Interviewer: The target is an ImmA/IrrE family metallo-endopeptidase from the Terrabacteria group.

Target sequence: MREASEIELIWAENLPDGVLGATNGKQIWLSSKQFQTERRCTLTHELVHIELGHDGCQPVAVEKQVCVEAARRLITIDQLRTWLPWALSMEELAECLWVDEDTLKARLENLTAEELQELSTVLSD

Starting nanobody, numbered sequentially along the chain: DVQLQASGGGSVQAGGSLRLSCVASQNLDNLRSPGWYRQVPGSQRERVALIHMILIIYAGSVEGRFTISRDNAKNSIYLQMNNLKPEDSAVYYCRASYSSSYWGQGTQVTVSS

This is the structural model for those sequences.
Amino acid sequence: MREASEIELIWAENLPDGVLGATNGKQIWLSSKQFQTERRCTLTHELVHIELGHDGCQPVAVEKQVCVEAARRLITIDQLRTWLPWALSMEELAECLWVDEDTLKARLENLTAEELQELSTVLSD
Amino acid sequence: DVQLQASGGGSVQAGGSLRLSCVASQNLDNLRSPGWYRQVPGSQRERVALIHMILIIYAGSVEGRFTISRDNAKNSIYLQMNNLKPEDSAVYYCRASYSSSYWGQGTQVTVSS
Repeated sequence: MREASEIELIWAENLPDGVLGATNGKQIWLSSKQFQTERRCTLTHELVHIELGHDGCQPVAVEKQVCVEAARRLITIDQLRTWLPWALSMEELAECLWVDEDTLKARLENLTAEELQELSTVLSD
Repeated sequence: DVQLQASGGGSVQAGGSLRLSCVASQNLDNLRSPGWYRQVPGSQRERVALIHMILIIYAGSVEGRFTISRDNAKNSIYLQMNNLKPEDSAVYYCRASYSSSYWGQGTQVTVSS
């Protein structure tokens, strides 16, 4: 698995509309037009592409898998056990976890049966 | 302190439906993990359903038959119970938390075969 320290980050003002990040396997371009929380999520998304050997556009199903994997890296089950019982909204929880709401939604919609059981216990207590 | 008032219990034939309601004395936006629990005498109280943000969690025995929902304008949570079975007979309690857990008074559901 390639470590992130071997990868060059490039801040870009000229990415196409709607493109927050891109990679060629050794460099990651990040839009300078996004907030720090979004940058963190975009960076992780591009790192997953690199780890999986992706070198161009991917099908929608593959992009969805990348989003879920990035969400799992950014939000651990231990972080959910800590913050989920106290948060009252998706916005509040996303802020506590330092992720955007789309990443948080991807994580929560893709909990394993074991993870769901662990969280149900914490939420019931 | 939070007051929770449950209603909607009753007797039905197997296959029937009931809708439970629970009204909170304060805004549901301030309450965590509102949910429904049930207890048969001599057994531990078990979780039936809870709702927390986008997460909705059901006991396996009721999934597909029961639906939990909330109406913040009415400070209420609901449990729509369809295709009821005799095994669903129990006293049903609503619960929510704030600084501690608060429980409503139970409402009896009886399902005859």

Designer: Every structure and binding effect here comes from a prediction model, not from a laboratory measurement.

Interviewer: The first step is Ile54→Lys in the binder's CDR2, where isoleucine rests against the target's Met90, Lys105 and Leu108. Does it improve or worsen predicted binding?

Designer: It worsens it. Lys54 finds no stable partner on the target. A charged side chain probably suits this largely nonpolar patch poorly, especially near the target's own Lys105. The starting sequence remains the working design.

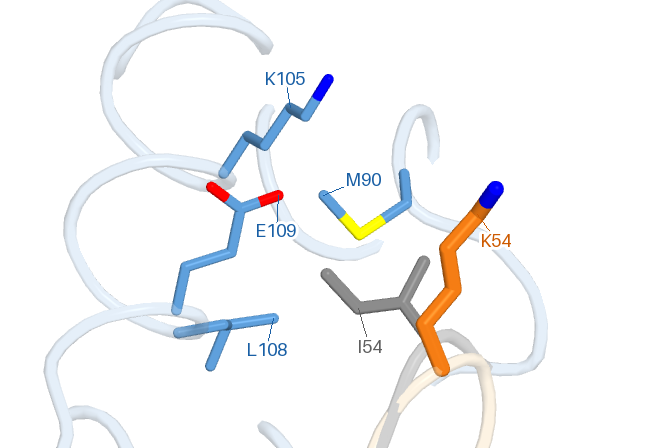
Ile54→Lys, with the old side chain gray, the new one orange, and target residues Met90, Lys105, Leu108 and Glu109 blue. Throughout, dashed lines are the polar contacts of just the one model drawn; the description keeps to bonds found in a majority of the models.

Interviewer: Next is Arg32→Lys + Ile57→Phe + Tyr98→Trp. Arg32 in CDR1 hydrogen-bonds to the target backbone at Pro85 and Trp86 and touches Trp86 and Leu88. Ile57 in CDR2 meets target Leu116 and Ser120, while Tyr98 in CDR3 has no lasting contact. Is predicted binding impaired?

Designer: Not at all; it's enhanced, and all three mutations enter the working design. Lys32 keeps the Pro85 bond and touches Trp86, Phe57 adds target Leu119 and Leu123, and Trp98 stays unengaged. The larger ring may cover that hydrophobic stretch better, but this step can't assign credit to any one mutation.

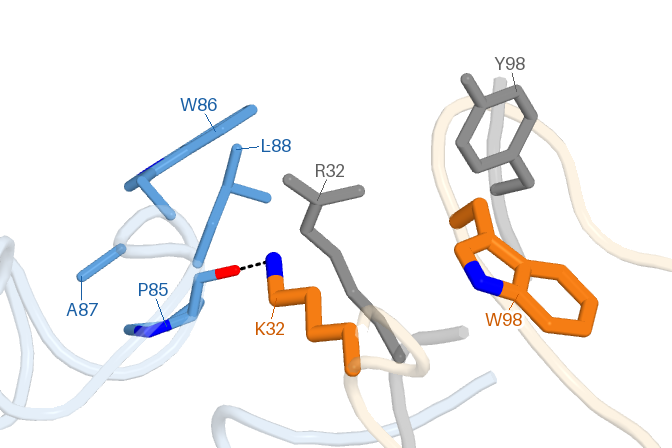
Arg32→Lys and Tyr98→Trp, with the old binder laid onto the new pose and target Pro85, Trp86, Ala87 and Leu88 drawn.

Interviewer: Binder Leu50 touches target Leu123, Leu55 touches Leu108 and Leu111, and Phe57 lies along Leu116, Leu119, Ser120 and Leu123. What's the verdict on Leu50→Asn + Leu55→Tyr + Phe57→Trp?

Designer: Unfavourable, with much weaker predicted binding. The binder can't be placed reliably, so there are no new contacts to read. Added polarity and bulk may both fit badly against these leucines.

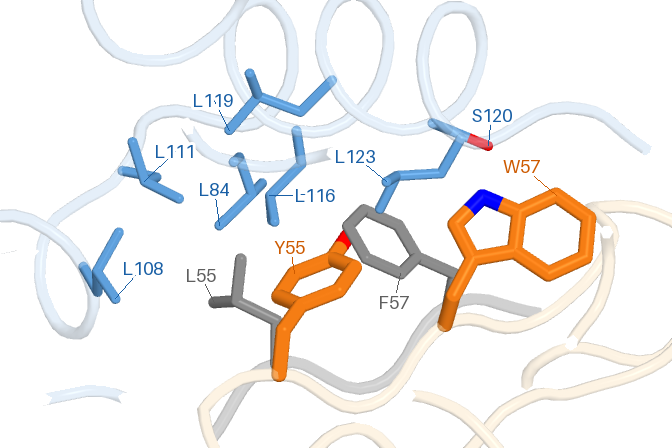
Leu55→Tyr and Phe57→Trp overlaid on the earlier pose, with target residues including Leu108, Leu111, Leu116 and Leu123.

Interviewer: Binder Met53 sits against target Ala87, Ser89, Met90 and Leu93, while Leu55 and Phe57 cover those same leucines. Can I order Met53→Glu + Leu55→Arg + Phe57→Lys without worrying about losing binding?

Designer: No, binding is expected to drop sharply, and no trustworthy arrangement of the complex emerges. Burying three charges against a greasy surface probably costs too much, since each must shed its surrounding water.

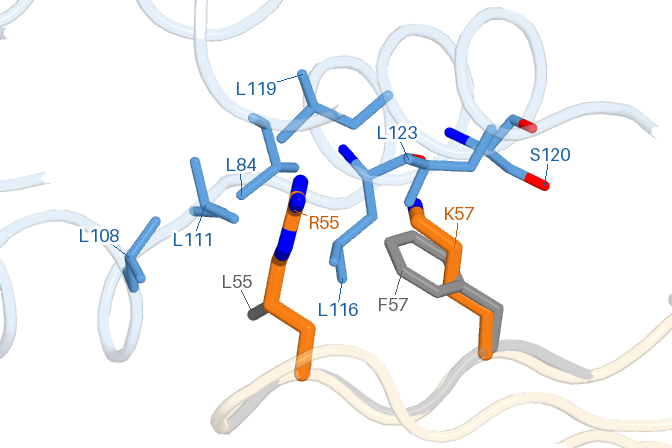
Phe57→Lys and Leu55→Arg overlaid on the earlier pose, with target residues including Leu108, Leu111, Leu119 and Leu123.

Interviewer: His52 in CDR2 touches target Leu84 and Leu123 and hydrogen-bonds to the Leu84 backbone. How would His52→Leu change the interaction?

Designer: It would weaken it, according to the prediction. Leu52 still meets both leucines, but its side chain can't form the hydrogen bond. That suggests a well-placed polar group matters here, even among hydrophobic neighbours.

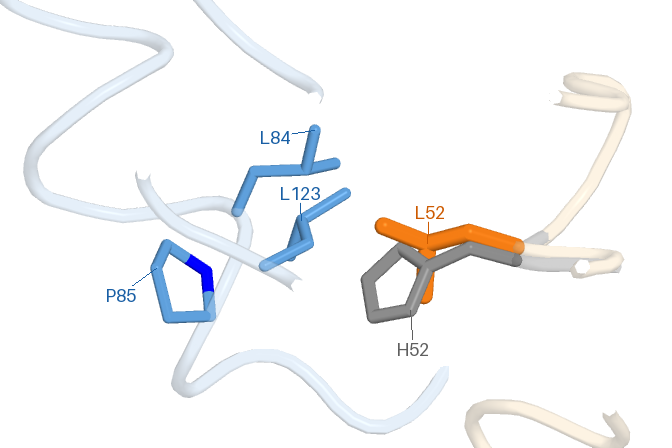
His52→Leu beside target Leu84, Pro85 and Leu123.

Interviewer: Back to binder Met53, against target Ala87, Ser89, Met90 and Leu93. Is the Met53→Phe variant predicted to be the better binder?

Designer: Yes, predicted better, and Phe53 joins the working design. It keeps those partners and adds target Leu84 and Leu88. Binder Lys32 also gains a bond to the Ala87 backbone, and Ile54 touches target Lys105. A flat, rigid ring probably fills this pocket more completely than flexible methionine.

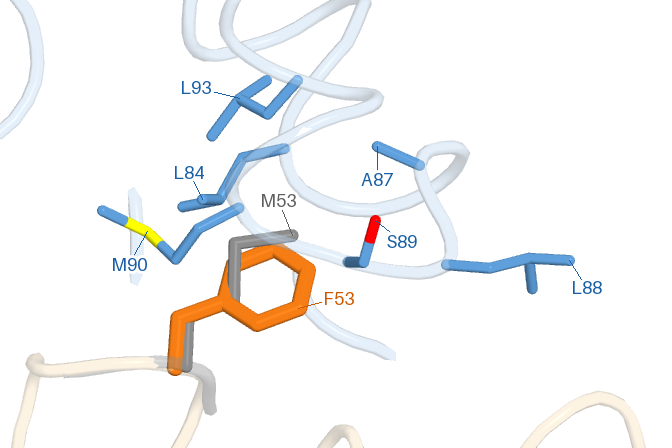
Met53→Phe among target Leu84, Ala87, Leu88, Ser89, Met90 and Leu93.

Interviewer: So Phe53 now contacts target Leu84, Ala87 through Met90, and Leu93. Can you tell me whether Phe53→Ile improves or worsens binding?

Designer: It worsens predicted binding. Ile53 loses Leu84 while keeping the rest, and the contacts that Lys32 and Ile54 just gained disappear. Being hydrophobic seems insufficient, as the shorter, branched side chain may lack the ring's reach.

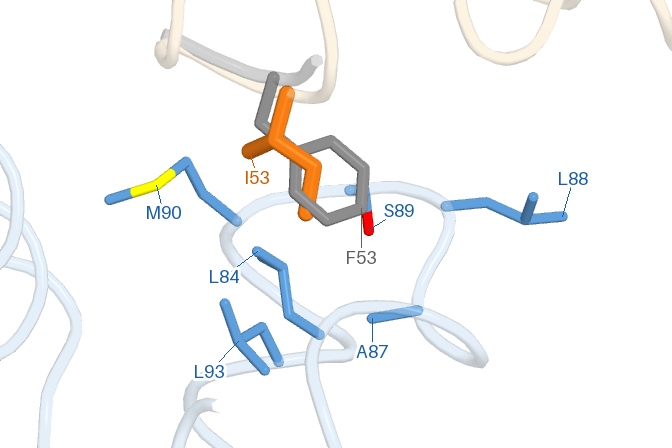
Phe53→Ile among target Leu84, Ala87, Leu88, Ser89, Met90 and Leu93.

Interviewer: Binder Lys32 bonds to the target backbone at Pro85 and Ala87, His52 does so at Leu84, and Phe53 occupies its pocket. Is binding impaired by Lys32→Tyr + His52→Met + Phe53→Val?

Designer: Yes, severely impaired in the prediction, which leaves the binder's position uncertain. Disturbing the backbone bonds while shrinking the pocket residue is a plausible cause, though the effects can't be separated.

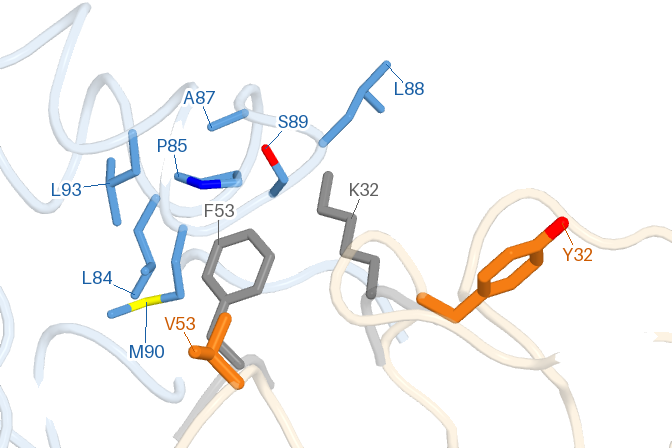
Lys32→Tyr and Phe53→Val overlaid on the earlier pose, with target residues including Leu84, Pro85, Ala87 and Met90.

Interviewer: Ser100 in CDR3 makes no consistent contact with the target. What's the verdict on Ser100→Thr?

Designer: Neutral. Predicted binding is about the same, so the working design keeps serine. Binder Arg95 gains a salt bridge to target Asp125, without evident benefit. Thr100 doesn't engage the target either, which probably explains why its extra methyl group matters little.

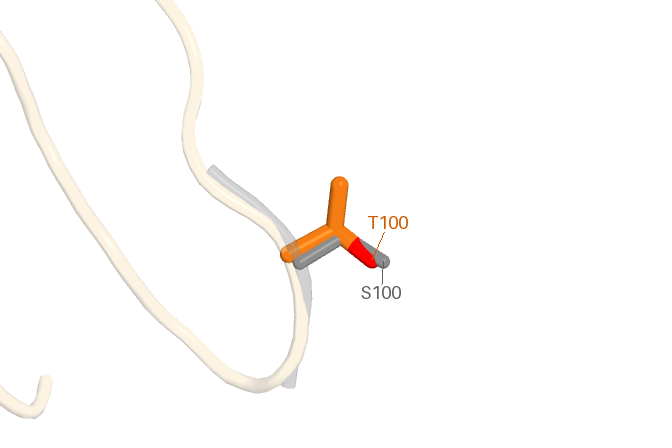
Ser100→Thr, with no target residue near enough to draw.

Interviewer: Phe53→Tyr adds a hydroxyl to the ring lying among target Leu84, Leu88, Met90 and their neighbours. Can I order it without risking binding?

Designer: No, binding is predicted to fall a long way. Tyr53 makes hydrogen bonds to the target backbone at Ala87 and Ser89 but loses Leu88. Those bonds may not repay the cost of burying the hydroxyl and making room for it.

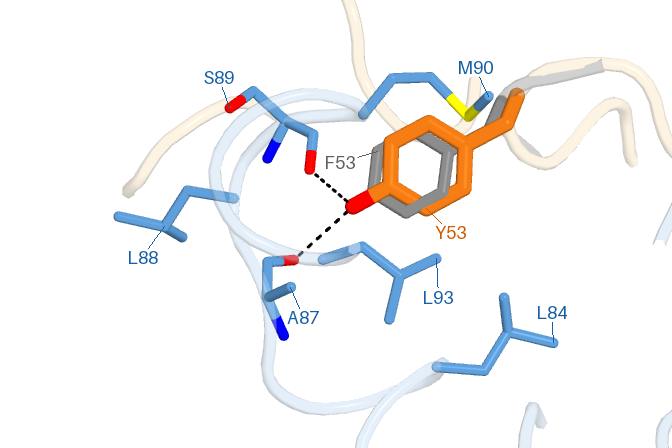
Phe53→Tyr among target Leu84, Ala87, Leu88, Ser89, Met90 and Leu93.

Interviewer: In the working design, Arg95 of CDR3 only grazes target Ser124. How would Arg95→Asn change the interaction?

Designer: It's predicted to weaken it. Asn95 holds no contact with the target, but so small a loss hardly explains the result. Arginine's long, positive side chain might help by attracting the target's nearby Asp125.

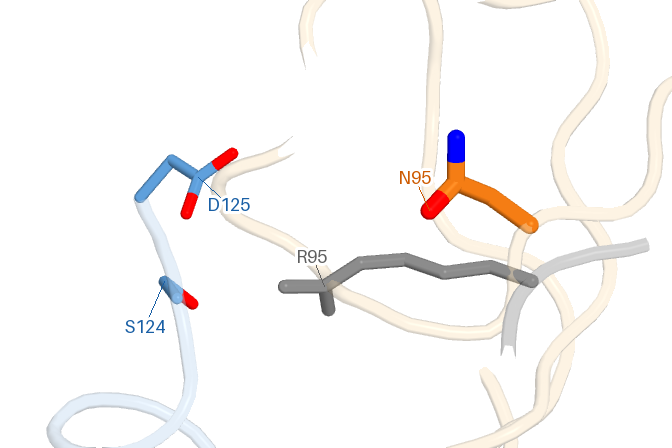
Arg95→Asn with target Ser124 and Asp125.

Interviewer: Phe53→Trp enlarges the ring in the pocket running from target Leu84 to Leu93. Is that variant predicted to be the better binder?

Designer: No, predicted worse. Trp53 keeps most partners but loses Leu88. Binder His52 also loses its bond to Leu84, and Ile54 its contact with target Lys105. The bulkier ring probably nudges CDR2 out of place.

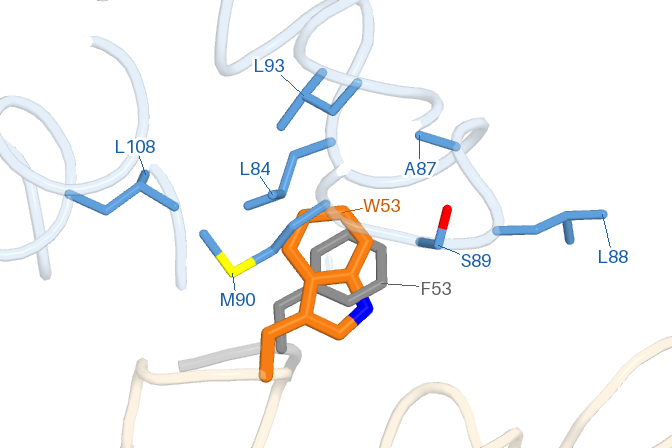
Phe53→Trp with target residues including Leu84, Leu88, Met90, Leu93 and Leu108.

Interviewer: Binder Lys32 hydrogen-bonds to the target backbone at Pro85 and Ala87. Does Lys32→Asn improve or worsen predicted binding?

Designer: It worsens it. Asn32 keeps the Ala87 bond but loses the one to Pro85. Lysine's length and positive charge likely suit these backbone carbonyls better than a short, neutral amide does.

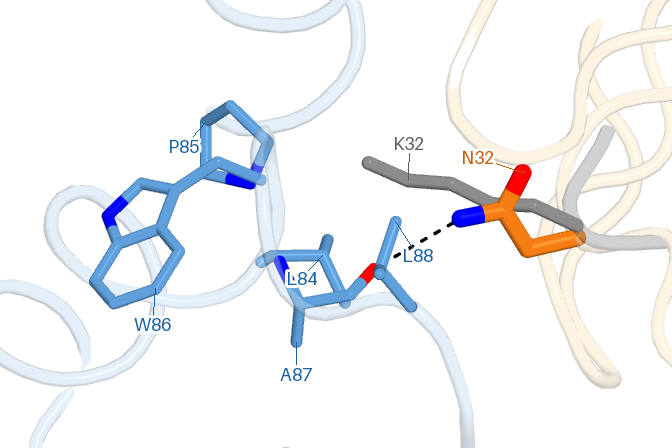
Lys32→Asn beside target Leu84, Pro85, Trp86, Ala87 and Leu88.

Interviewer: Leu50 in CDR2 leans on target Leu123. Is binding impaired by Leu50→His?

Designer: Yes, predicted binding is greatly impaired. His50 only brushes Leu123, and binder Arg47 loses a hydrogen bond to target Ser120. New bonds from binder Tyr37 to Asp125 and from Arg47 to the Leu123 backbone don't rescue it. A polar ring is probably a poor substitute for snug contact between two leucines.

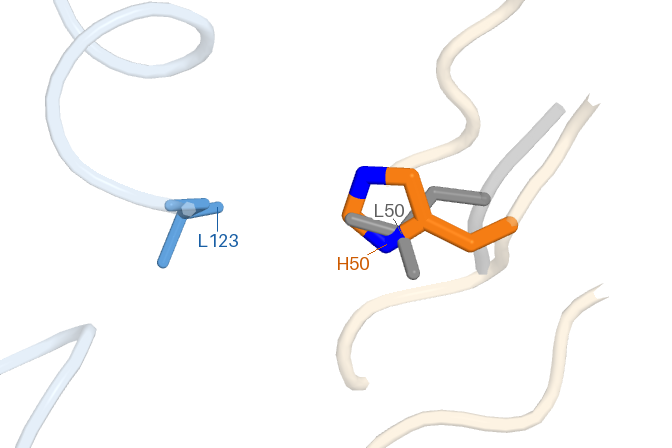
Leu50→His beside target Leu123.

Interviewer: At that same contact between binder Leu50 and target Leu123, what's the verdict on Leu50→Tyr?

Designer: Unfavourable, with weaker predicted binding. Tyr50 lies against Leu123 and bonds to its backbone, but binder Arg47 trades its Ser120 bonds for contacts with target Leu123 and Ser124. Both rings tried here seem to disturb Arg47, and tyrosine's hold on Leu123 may explain its smaller penalty.

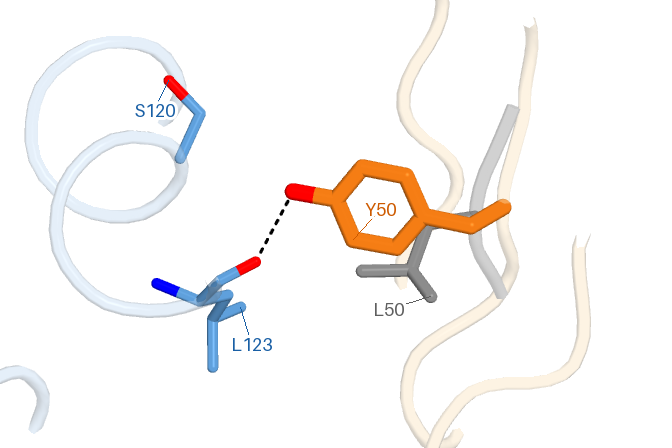
Leu50→Tyr beside target Ser120 and Leu123.

Interviewer: Pro34 in CDR1 has no regular partner on the target. Can I order Pro34→Val without worrying about losing binding?

Designer: Yes, binding is expected to improve, and Val34 enters the working design. It makes no lasting contact itself. However, framework residues Tyr37 and Arg47 gain hydrogen bonds to target Asp125 and the Leu123 backbone, respectively, and binder Arg95 settles against Asp125, while Ile54 leaves target Met90. The effect is probably indirect: replacing proline may relax the backbone and reposition nearby side chains.

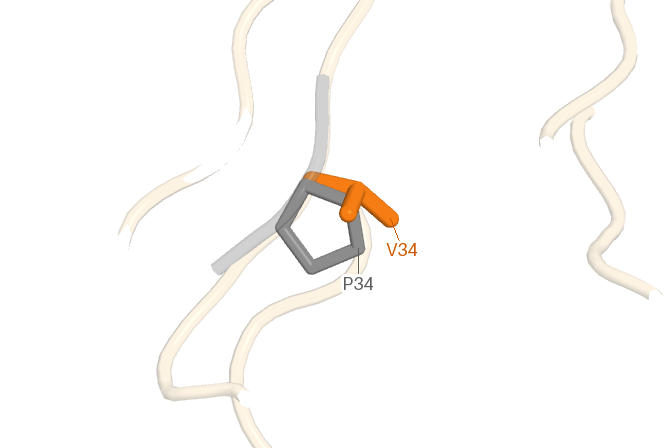
Pro34→Val, with no target residue near enough to draw.

Interviewer: Binder Phe53 fills its pocket, Ile54 touches target Lys105 and Leu108, and Leu55 touches Leu84, Leu108 and Leu111. How would Phe53→Asp + Ile54→Phe + Leu55→Asp change the interaction?

Designer: It would weaken it greatly, by the prediction, and no dependable binding geometry remains. Two carboxylates in the hydrophobic centre are a likely cause, though the phenylalanine's share is unknown.

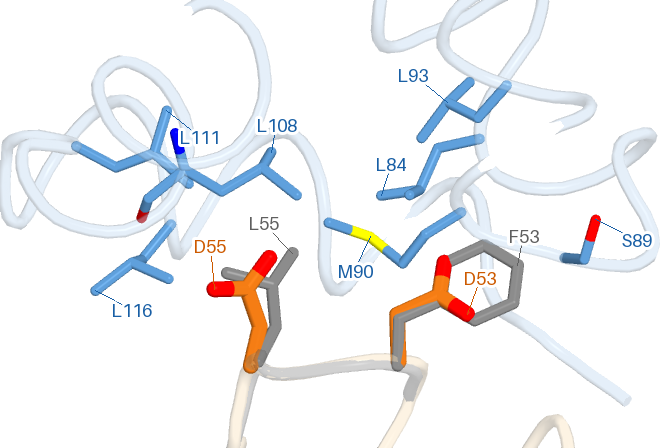
Phe53→Asp and Leu55→Asp overlaid on the earlier pose, with target residues including Leu84, Met90, Leu93, Leu108 and Leu111.

Interviewer: Binder Lys32 now touches target Leu88 as well as bonding to the Pro85 and Ala87 backbone. Is the Lys32→Leu variant predicted to be the better binder?

Designer: No, predicted worse. Leu32 keeps the Leu88 contact but makes neither hydrogen bond. Together with the asparagine result, this suggests that the position needs a long hydrogen-bond donor.

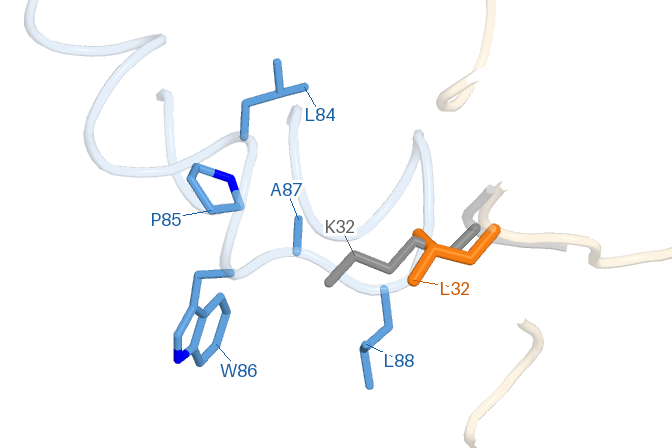
Lys32→Leu beside target Leu84, Pro85, Trp86, Ala87 and Leu88.

Interviewer: Which design comes out best overall?

Designer: The one carrying Arg32→Lys + Pro34→Val + Met53→Phe + Ile57→Phe + Tyr98→Trp. It is predicted to bind far better than the start, with a confidently modelled interface.

Its sequence is: DVQLQASGGGSVQAGGSLRLSCVASQNLDNLKSVGWYRQVPGSQRERVALIHFILIFYAGSVEGRFTISRDNAKNSIYLQMNNLKPEDSAVYYCRASWSSSYWGQGTQVTVSS

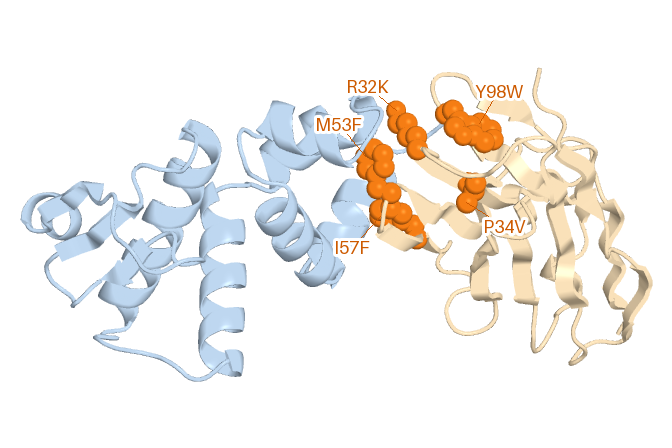
The whole final complex, with the target pale blue, the binder pale orange, and side chains that differ from the start as orange spheres.

Interviewer: What does this target want from a binder?

Designer: The predictions favour a hydrophobic CDR2 fitted to a leucine-rich surface. Phe53 fills the pocket between target Leu84 and Leu93, where it outperforms methionine, isoleucine, tryptophan and especially tyrosine. Binder Ile54 and Leu55 cover the area around Leu108, Phe57 spans Leu116 to Leu123, and Leu50 also meets Leu123. The evidence for positions 55 and 57 comes only from combined mutations.

Around that centre, they favour specific polar contacts: Lys32 and His52 bonding to the target backbone, Arg47 holding Ser120 and Leu123, and Tyr37 and Arg95 meeting Asp125 through a hydrogen bond and a salt bridge. Valine is preferred to proline at binder position 34, even without direct contact.

They argue against charges in the hydrophobic centre, polar rings at position 50, shortening Lys32 or Arg95, and swapping the donors at 32 and 52 for plain hydrocarbon. An extra hydrogen bond seems a poor trade when it spoils a close nonpolar fit.